A helical minibinder on a Maridesulfovibrio HPt domain

The binder covered a largely helical face of an HPt domain-containing protein from Maridesulfovibrio. Leucines, a valine and a phenylalanine made the middle of this face hydrophobic, with a shallow stretch of glycine, alanine and serine alongside and several acidic side chains around the rim.

Target: MLGESTYIVKIDPDLIDLAPVLMESLNQELDKMMLHIDDANFEKIEELAHSSRGAALTFGFDAYARKLRQLKKTSLDKDVLETIIIFKELRLLLDNVEFI

Starting binder, 78 residues: DDYRERGLNLLELLLRPLAEKVAKVKQPEIVDMFNKIRAEVDSDDFEADEEEFRRVVKALRELYRLVMRAEREQEEEQ

The predicted pose of the binder on its target:
């Protein structure tokens, strides 16, 4: 699992020094989204997914951004189980990032 | 496309944890640097075009370097 789940990201050289700051923020945003499932607040989950996706695209986190697009869809559908599955996949991507 | 919004989203996600770190180290020069960056990004005429984006990113890199140095120095004093 771990070696096969490595998330390789080619990062803009201007941004590499800030990567730890971004990773901290993305993890915090994911934590917030996960808490909103408890309230069934899919509107807030979609809002956070949208802004996180914008940042991910700018930083070059294309796979993470694709998962956030899927999360926006499951949030619109109010699909609790699929939304939780996507939260886990998002966490795995963040936990396994390797910058090149 | 919505490149301005995407750039602003990234800058906000960078500024949020940096604000916490700046507040922890409480050094006047670092606070001033953060406030100037925050004000530029918040201004009505900030477009997040390539030049403005790169300028802010450069400032954030310097801010982060200073904050982390200050954090290490304070931990060593304890």
């Amino acid at each position: 699992m771990l070696g096969e789940s490595t998330y390789i990201v080619k990062i803009d050289p201007d941004l590499i020094d800030l990567a730890p700051v971004l990773m901290e923020s993305l993890n915090q945003e994911l934590d917030k989204m996960m808490l909103h499932i408890d309230d069934a607040n899919f509107e807030k989950i979609e809002e956070l997914a949208h802004s996180s996706r914008g940042a991910a695209l700018t930083f070059g986190f294309d796979a993470y951004a694709r998962k956030l697009r899927q999360l926006k869809k499951t949030s619109l559908d109010k699909d609790v189980l699929e939304t939780i599955i996507i939260f886990k996949e998002l966490r795995l991507l963040l936990d396994n990032v390797e910058f090149i | 496309d919505d490149y301005r919004e995407r750039g602003l989203n990234l800058l906000e996600l960078l500024l949020r944890p940096l604000a916490e770190k700046v507040a922890k180290v409480k050094q006047p020069e670092i606070v001033d640097m953060f406030n100037k960056i925050r004000a530029e990004v918040d201004s009505d005429d900030f477009e997040a075009d390539e030049e403005e984006f790169r300028r802010v990113v450069k400032a954030l890199r310097e801010l982060y370097r200073l904050v982390m140095r200050a954090e290490r120095e304070q931990e060593e004093e304890q």

Helix 1 of the binder lay across target residues L22, G54, A55, T58 and F59 and continued toward target E24 and E29. Helix 3 covered target L15 and L18 and formed salt bridges with target D12, D14 and D17. All structures and outcomes here were computed, with each design judged at its interface, and none was measured. Each variant carried one replacement in the incumbent, the best design up to that point.

1. L10I replaced a helix 1 leucine that rested against target L15, L22, A55, T58 and F59. The model indicated a much weaker interface, and the starting design stayed. Isoleucine reached only T58 and F59. Nearby, binder E5 lost its hydrogen bond to target H50, and binder R6 left target G54. Branching close to the backbone probably made isoleucine awkward here and disturbed the seating of the helix.

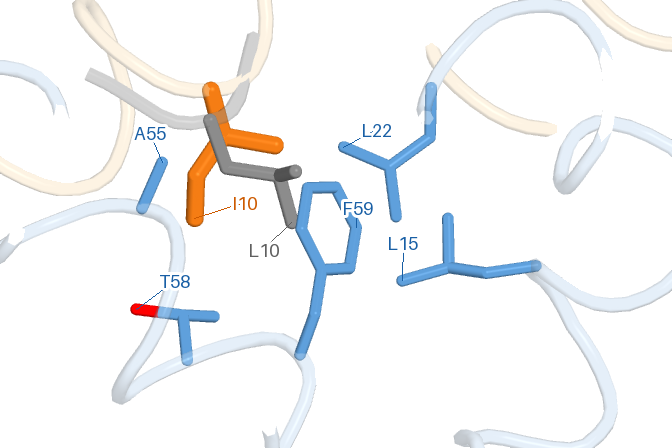
L10I with target L15, L22, A55, T58 and F59, showing the old side chain in gray, the new one in orange and the target's residues in blue. Dashes in these pictures mark polar contacts in a single prediction; the discussion ignores those that don't recur across predictions.

2. R61Y exchanged a helix 3 arginine that lay against target D17 and L18 and formed a salt bridge with D17. Of the two designs, the incumbent was predicted to bind far better. The variant could not be placed reliably on the target, so its contacts were unknown. Losing the positive charge beside an acidic patch was a plausible cause, though the rigid ring may also have fitted badly.

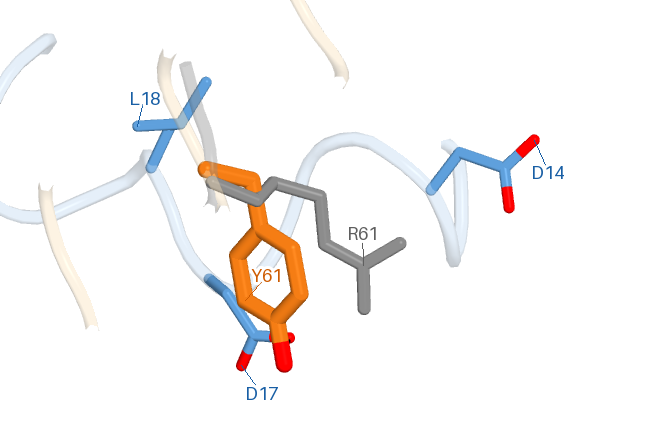
R61Y with target D14, D17 and L18.

3. L60F put an aromatic ring in place of the helix 3 leucine that touched target L18. Predicted affinity fell sharply, and the replacement was dropped. No dependable binding arrangement emerged. Phenylalanine is hydrophobic too, so I suspect its size and shape, which could have disturbed either the interface or the binder's own packing.

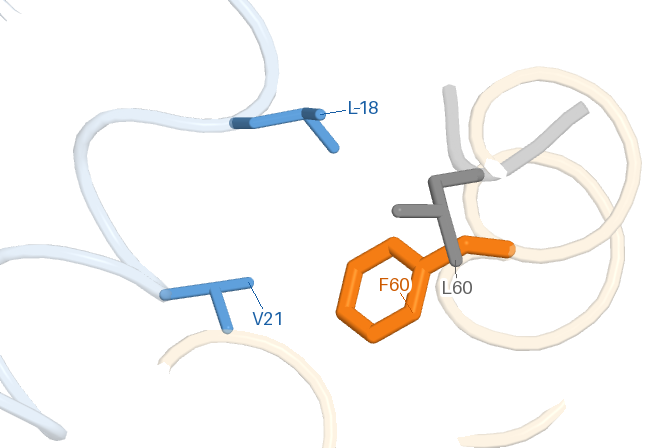
L60F with target L18 and V21.

4. L10Q brought a polar amide to the position where leucine met target L15, L22, A55, T58 and F59. The computed outcome was a loss, and leucine remained. Glutamine hydrogen-bonded to the backbone of T58 and touched F59, which binder L13 and L14 now also reached. However, it gave up the other leucine contacts, and the links from binder E5 to target H50 and binder R6 to target G54 disappeared. The new bond apparently did not repay the cost of fitting a long polar chain into a hydrophobic site.

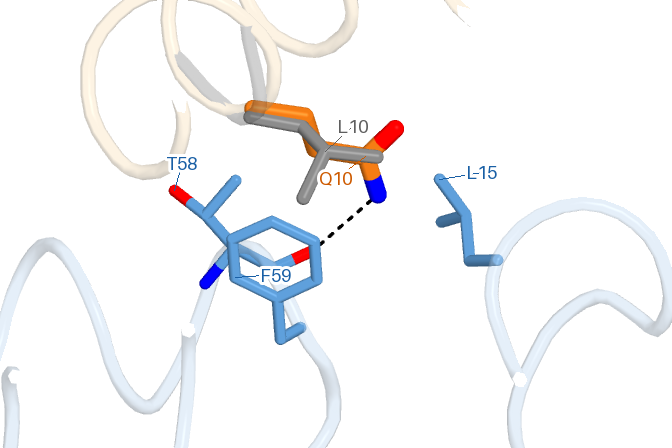
L10Q with target L15, T58 and F59, with the old binder superimposed on the new pose.

5. L14F enlarged a helix 1 leucine that sat against target L18, V21 and L22. The modelled interface was greatly weakened, and the incumbent stood. The ring kept L18 and L22, left V21 and reached target L15 and F59. Once again binder E5 and R6 lost hold of target H50 and G54, respectively. The added bulk may have levered the beginning of the helix out of place.

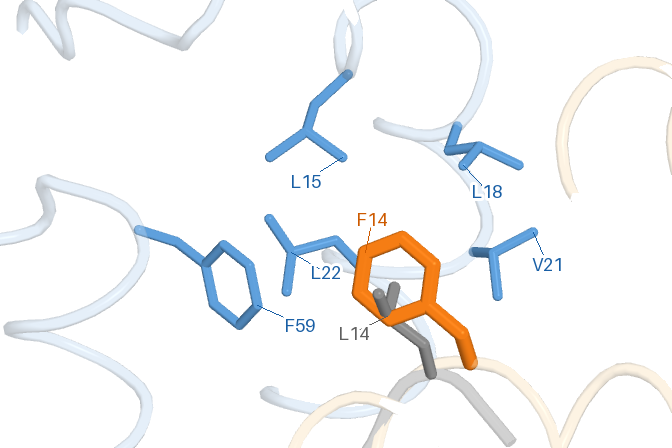
L14F with target L15, L18, V21, L22 and F59.

6. R6L removed a helix 1 arginine that lay on target G54 and L57, made a backbone hydrogen bond with target T58 and sat near the like charge of target R53. The incumbent was by far the better predicted binder. Leucine touched only G54, while binder E5 lost target H50 and binder N9 lost both its hydrogen bond and its packing with target S51. Any relief from repulsion seemed to be outweighed by the loss of these polar anchors.

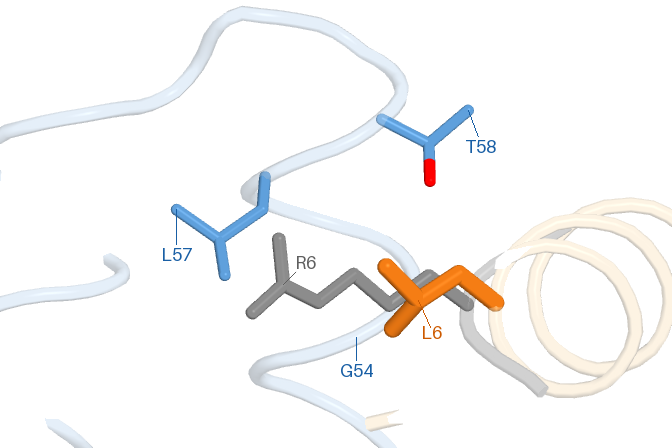
R6L with target G54, L57 and T58.

7. L60P placed proline where leucine touched target L18. Computed affinity was greatly reduced, and the variant was discarded. Its position on the target was too uncertain to interpret. Proline lacks the amide hydrogen needed for helical hydrogen bonding, so distortion of helix 3 was a likely explanation.

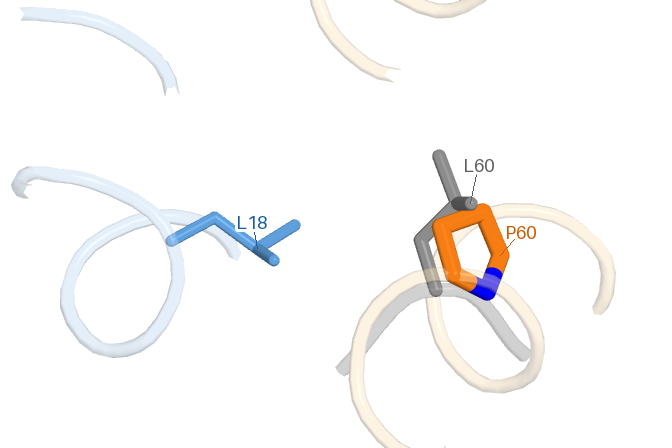
L60P with target L18.

8. L13M altered a helix 1 leucine that contacted target E29 and A55 and made a backbone hydrogen bond with target S25. The predicted result was essentially no change, so leucine was retained. Methionine preserved those interactions and also settled against S25 and target L26. The site evidently had room for a flexible hydrophobic chain, but the extra contact brought no clear benefit.

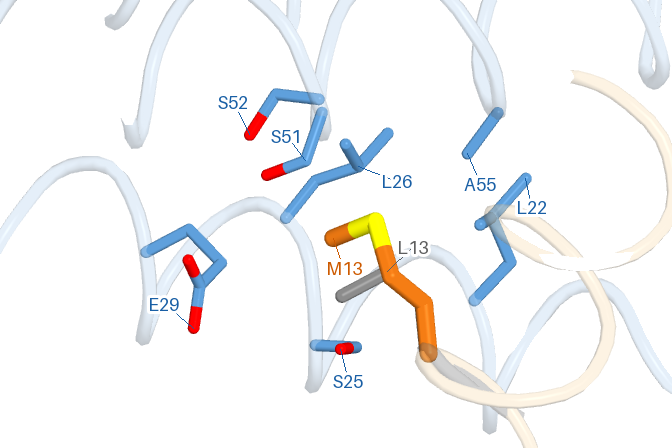
L13M with target L22, S25, L26, E29, S51, S52 and A55.

9. L60Y substituted tyrosine for the leucine beside target L18. The model pointed to a far weaker interface, leaving the incumbent in place. As with phenylalanine, there was no trustworthy pose. The two results together suggested that the ring itself was poorly accommodated, with or without a hydroxyl.

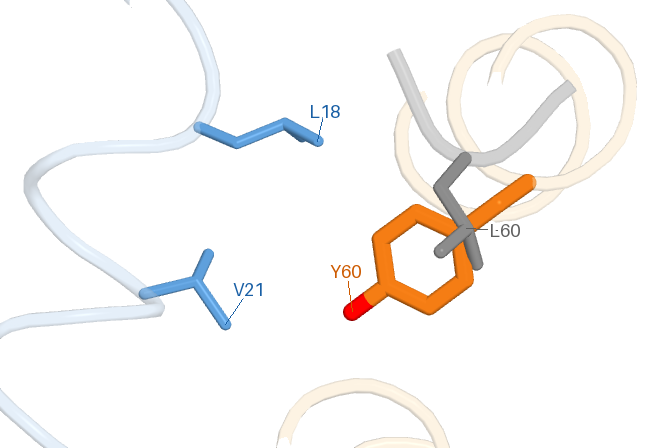
L60Y with target L18 and V21.

10. E20Q neutralized a helix 1 glutamate that sat close to the like charge of target E24. Neither design was predicted to bind appreciably better, and glutamate stayed. Glutamine removed the repulsion and hydrogen-bonded to target Q28. Both effects were probably small at the rim, where water screens charges and competes for hydrogen bonds.

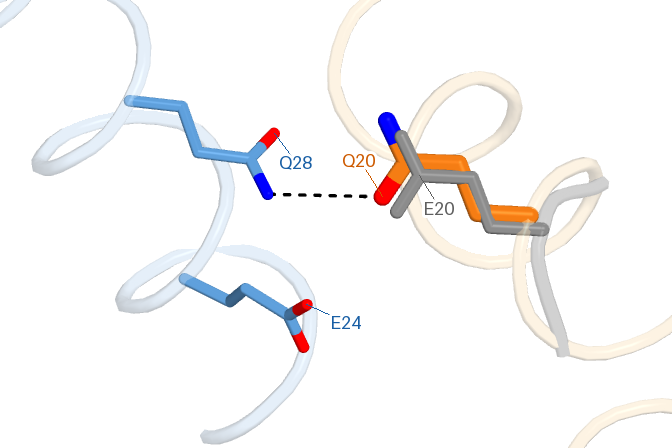
E20Q with target E24 and Q28.

11. R6N put a short, neutral amide in place of the arginine that touched target G54 and L57 and lay near target R53. Predicted affinity improved, and this variant became the incumbent. Asparagine gave up L57 but kept G54 and the backbone hydrogen bond with target T58, and the neighboring anchors survived. Leucine had also removed the charge, so the likely advantage was relieving repulsion without unseating the helix.

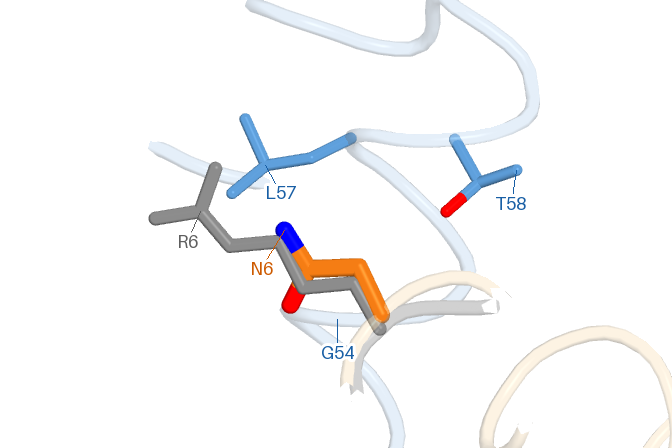
R6N with target G54, L57 and T58.

12. L60M, made on the new incumbent, again changed the leucine touching target L18. The computed effect on binding was negligible, and the replacement was not adopted. Methionine made the same contact. Being flexible, hydrophobic and comfortable in a helix, it could presumably fill the leucine's space in a way that the aromatic rings and proline could not.

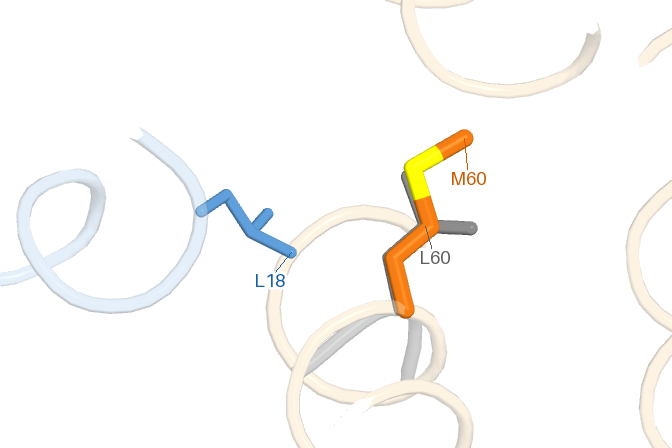
L60M with target L18.

13. F53R swapped the helix 3 phenylalanine resting on target T58 for arginine. The model gave a weaker interface, so phenylalanine was kept. Arginine only grazed T58, and binder L60 lost contact with target L18. The ring probably both covered the threonine and helped hold helix 3 in position, jobs for which a flexible charged chain was less suited.

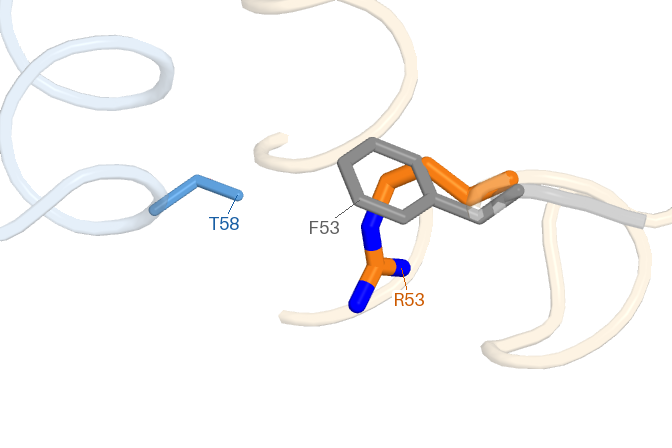
F53R with target T58.

14. E20D shortened the glutamate near target E24 while keeping its charge. The two designs were about equal as predicted binders, and the incumbent continued. Aspartate made no persistent contact with the target. Withdrawing the charge from E24 thus seemed to matter as little as neutralizing it had.

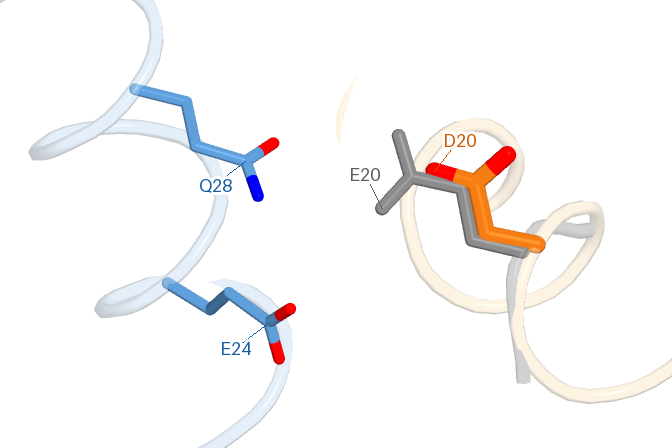
E20D with target E24 and Q28.

15. L10A cut the leucine that contacted target L15, L22, A55, T58 and F59 down to a methyl group. Modelled affinity rose, and the variant, carrying R6N as well, became the incumbent. Alanine still touched A55, T58 and F59. Binder L14 gained target F59, binder E20 hydrogen-bonded to target Q28, and binder R54 came to lie against target D14. In exchange, binder N9 left target G54, binder L14 left target L18, and binder L13 lost its hydrogen bond with target S25. A small, helix-favoring residue probably let the binder settle more comfortably than isoleucine or glutamine had allowed, although those were tested before R6N was present.

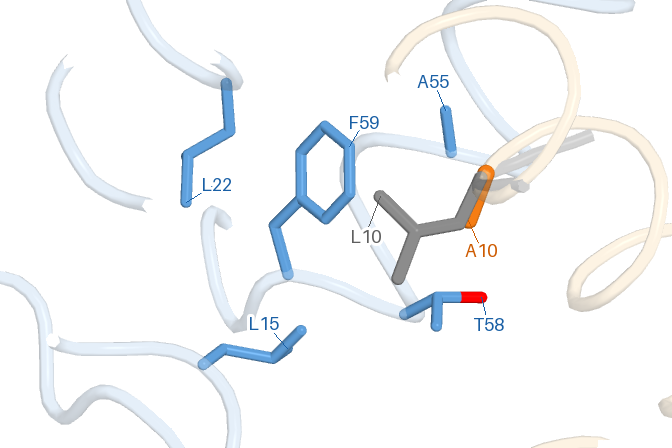
L10A with target L15, L22, A55, T58 and F59.

16. E20L replaced the glutamate that now hydrogen-bonded to target Q28 while still lying near target E24. The predicted outcome was little different, and glutamate was retained. Leucine found no lasting partner, though binder L14 regained target L18. The bond to Q28 therefore looked dispensable, and was unlikely to explain the gain from L10A on its own.

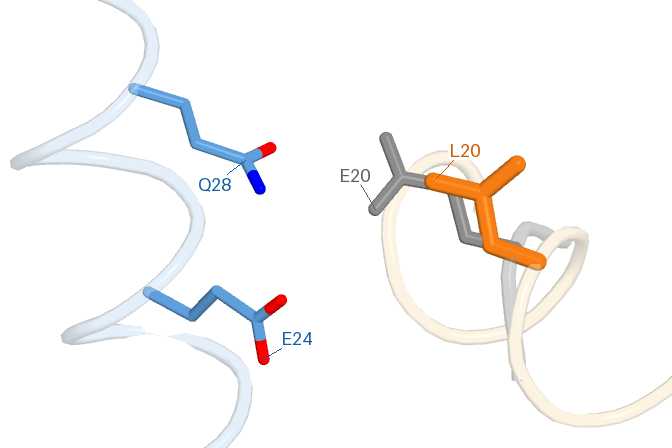
E20L with target E24 and Q28.

17. N9Q lengthened a helix 1 asparagine that, in this incumbent, touched target S51. The model left the strength of the interface about the same, and asparagine stayed. Glutamine kept S51 and also reached target G54. This shallow surface appeared to accept either amide, with little to gain from the longer one.

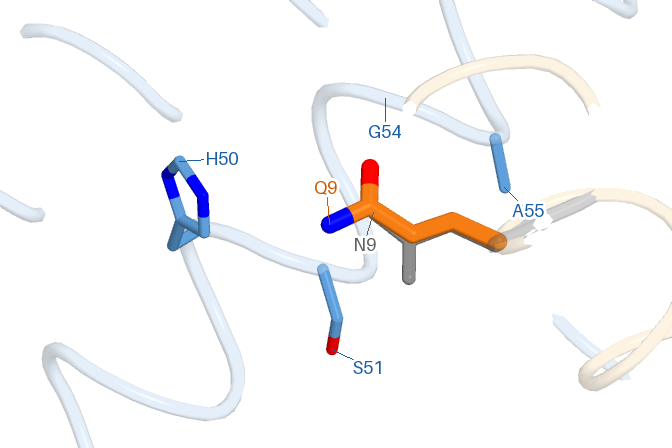
N9Q with target H50, S51, G54 and A55.

18. V57I added a methyl group to the helix 3 valine lying against target D14 and L15. Neither design had a clear predicted advantage, so valine remained. Isoleucine held both contacts and extended to target L18. Binder L60, R61 and Y64 already touched that leucine, which may be why further coverage added so little.

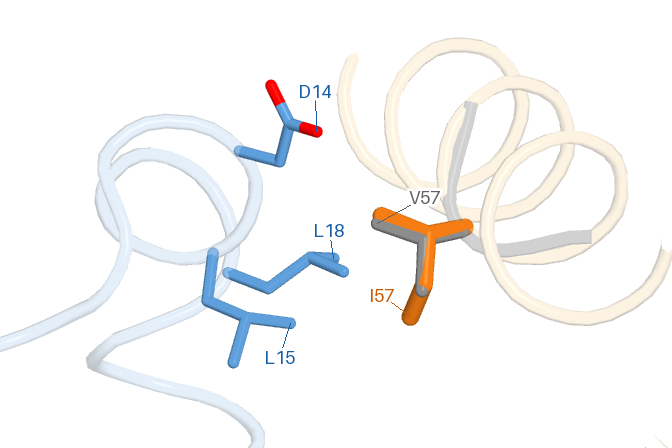
V57I with target D14, L15 and L18.

19. D1E changed the aspartate in the loop at the binder's N terminus, which had no stable contact with the target. Predicted affinity was effectively unchanged, and the incumbent stood. Glutamate made no stable contact either, so a neutral result was unsurprising for so conservative a replacement.

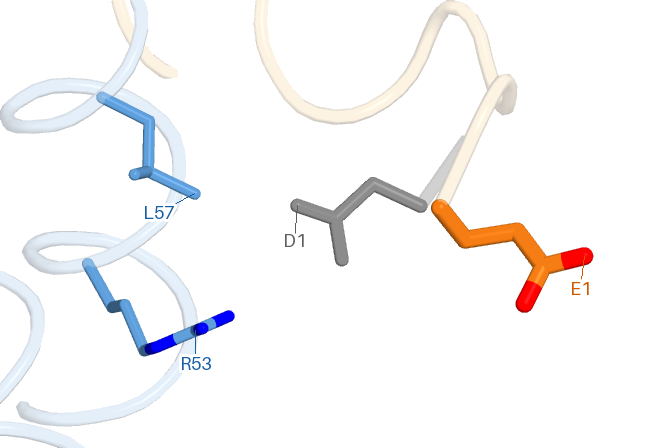
D1E with target R53 and L57.

The best design overall was variant 15, combining R6N and L10A. It was predicted to bind better than the starting design, and its interface was modelled with confidence.

Final binder: DDYRENGLNALELLLRPLAEKVAKVKQPEIVDMFNKIRAEVDSDDFEADEEEFRRVVKALRELYRLVMRAEREQEEEQ

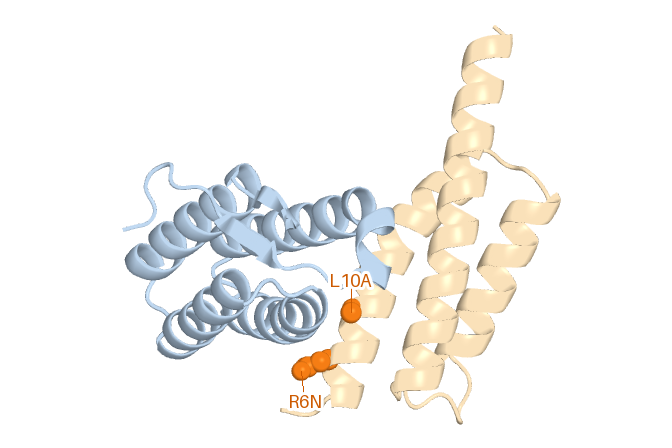
The final complex, with the target in pale blue, the binder in pale orange and the side chains changed by R6N and L10A as orange spheres.

On this target, the predictions favored a well-seated helix 1 over additional contacts. Binder position 6 did best with a short, neutral polar side chain over target G54, and position 10 with alanine against target A55, T58 and F59. Leucine suited position 14, over target V21 and L22, while position 13 accepted leucine or methionine. The hydrogen bond from binder E5 to target H50 vanished in each helix 1 variant that fared worse, making it a useful sign of good seating, though its own contribution was never tested.

On helix 3, the predictions favored phenylalanine at 53 against target T58, valine or isoleucine at 57 against target L15, leucine or methionine at 60 against target L18, and arginine at 61 beside target D17. Binder R16, K21 and R54 also formed salt bridges with the acidic rim, but were never varied. Position 9 accepted either amide, and the replacements at positions 1 and 20 made little computed difference.

The choices to avoid, by these predictions, were leucine or arginine at binder position 6, isoleucine or glutamine at 10, aromatic bulk at 14 or 60, proline at 60, arginine at 53 and tyrosine at 61.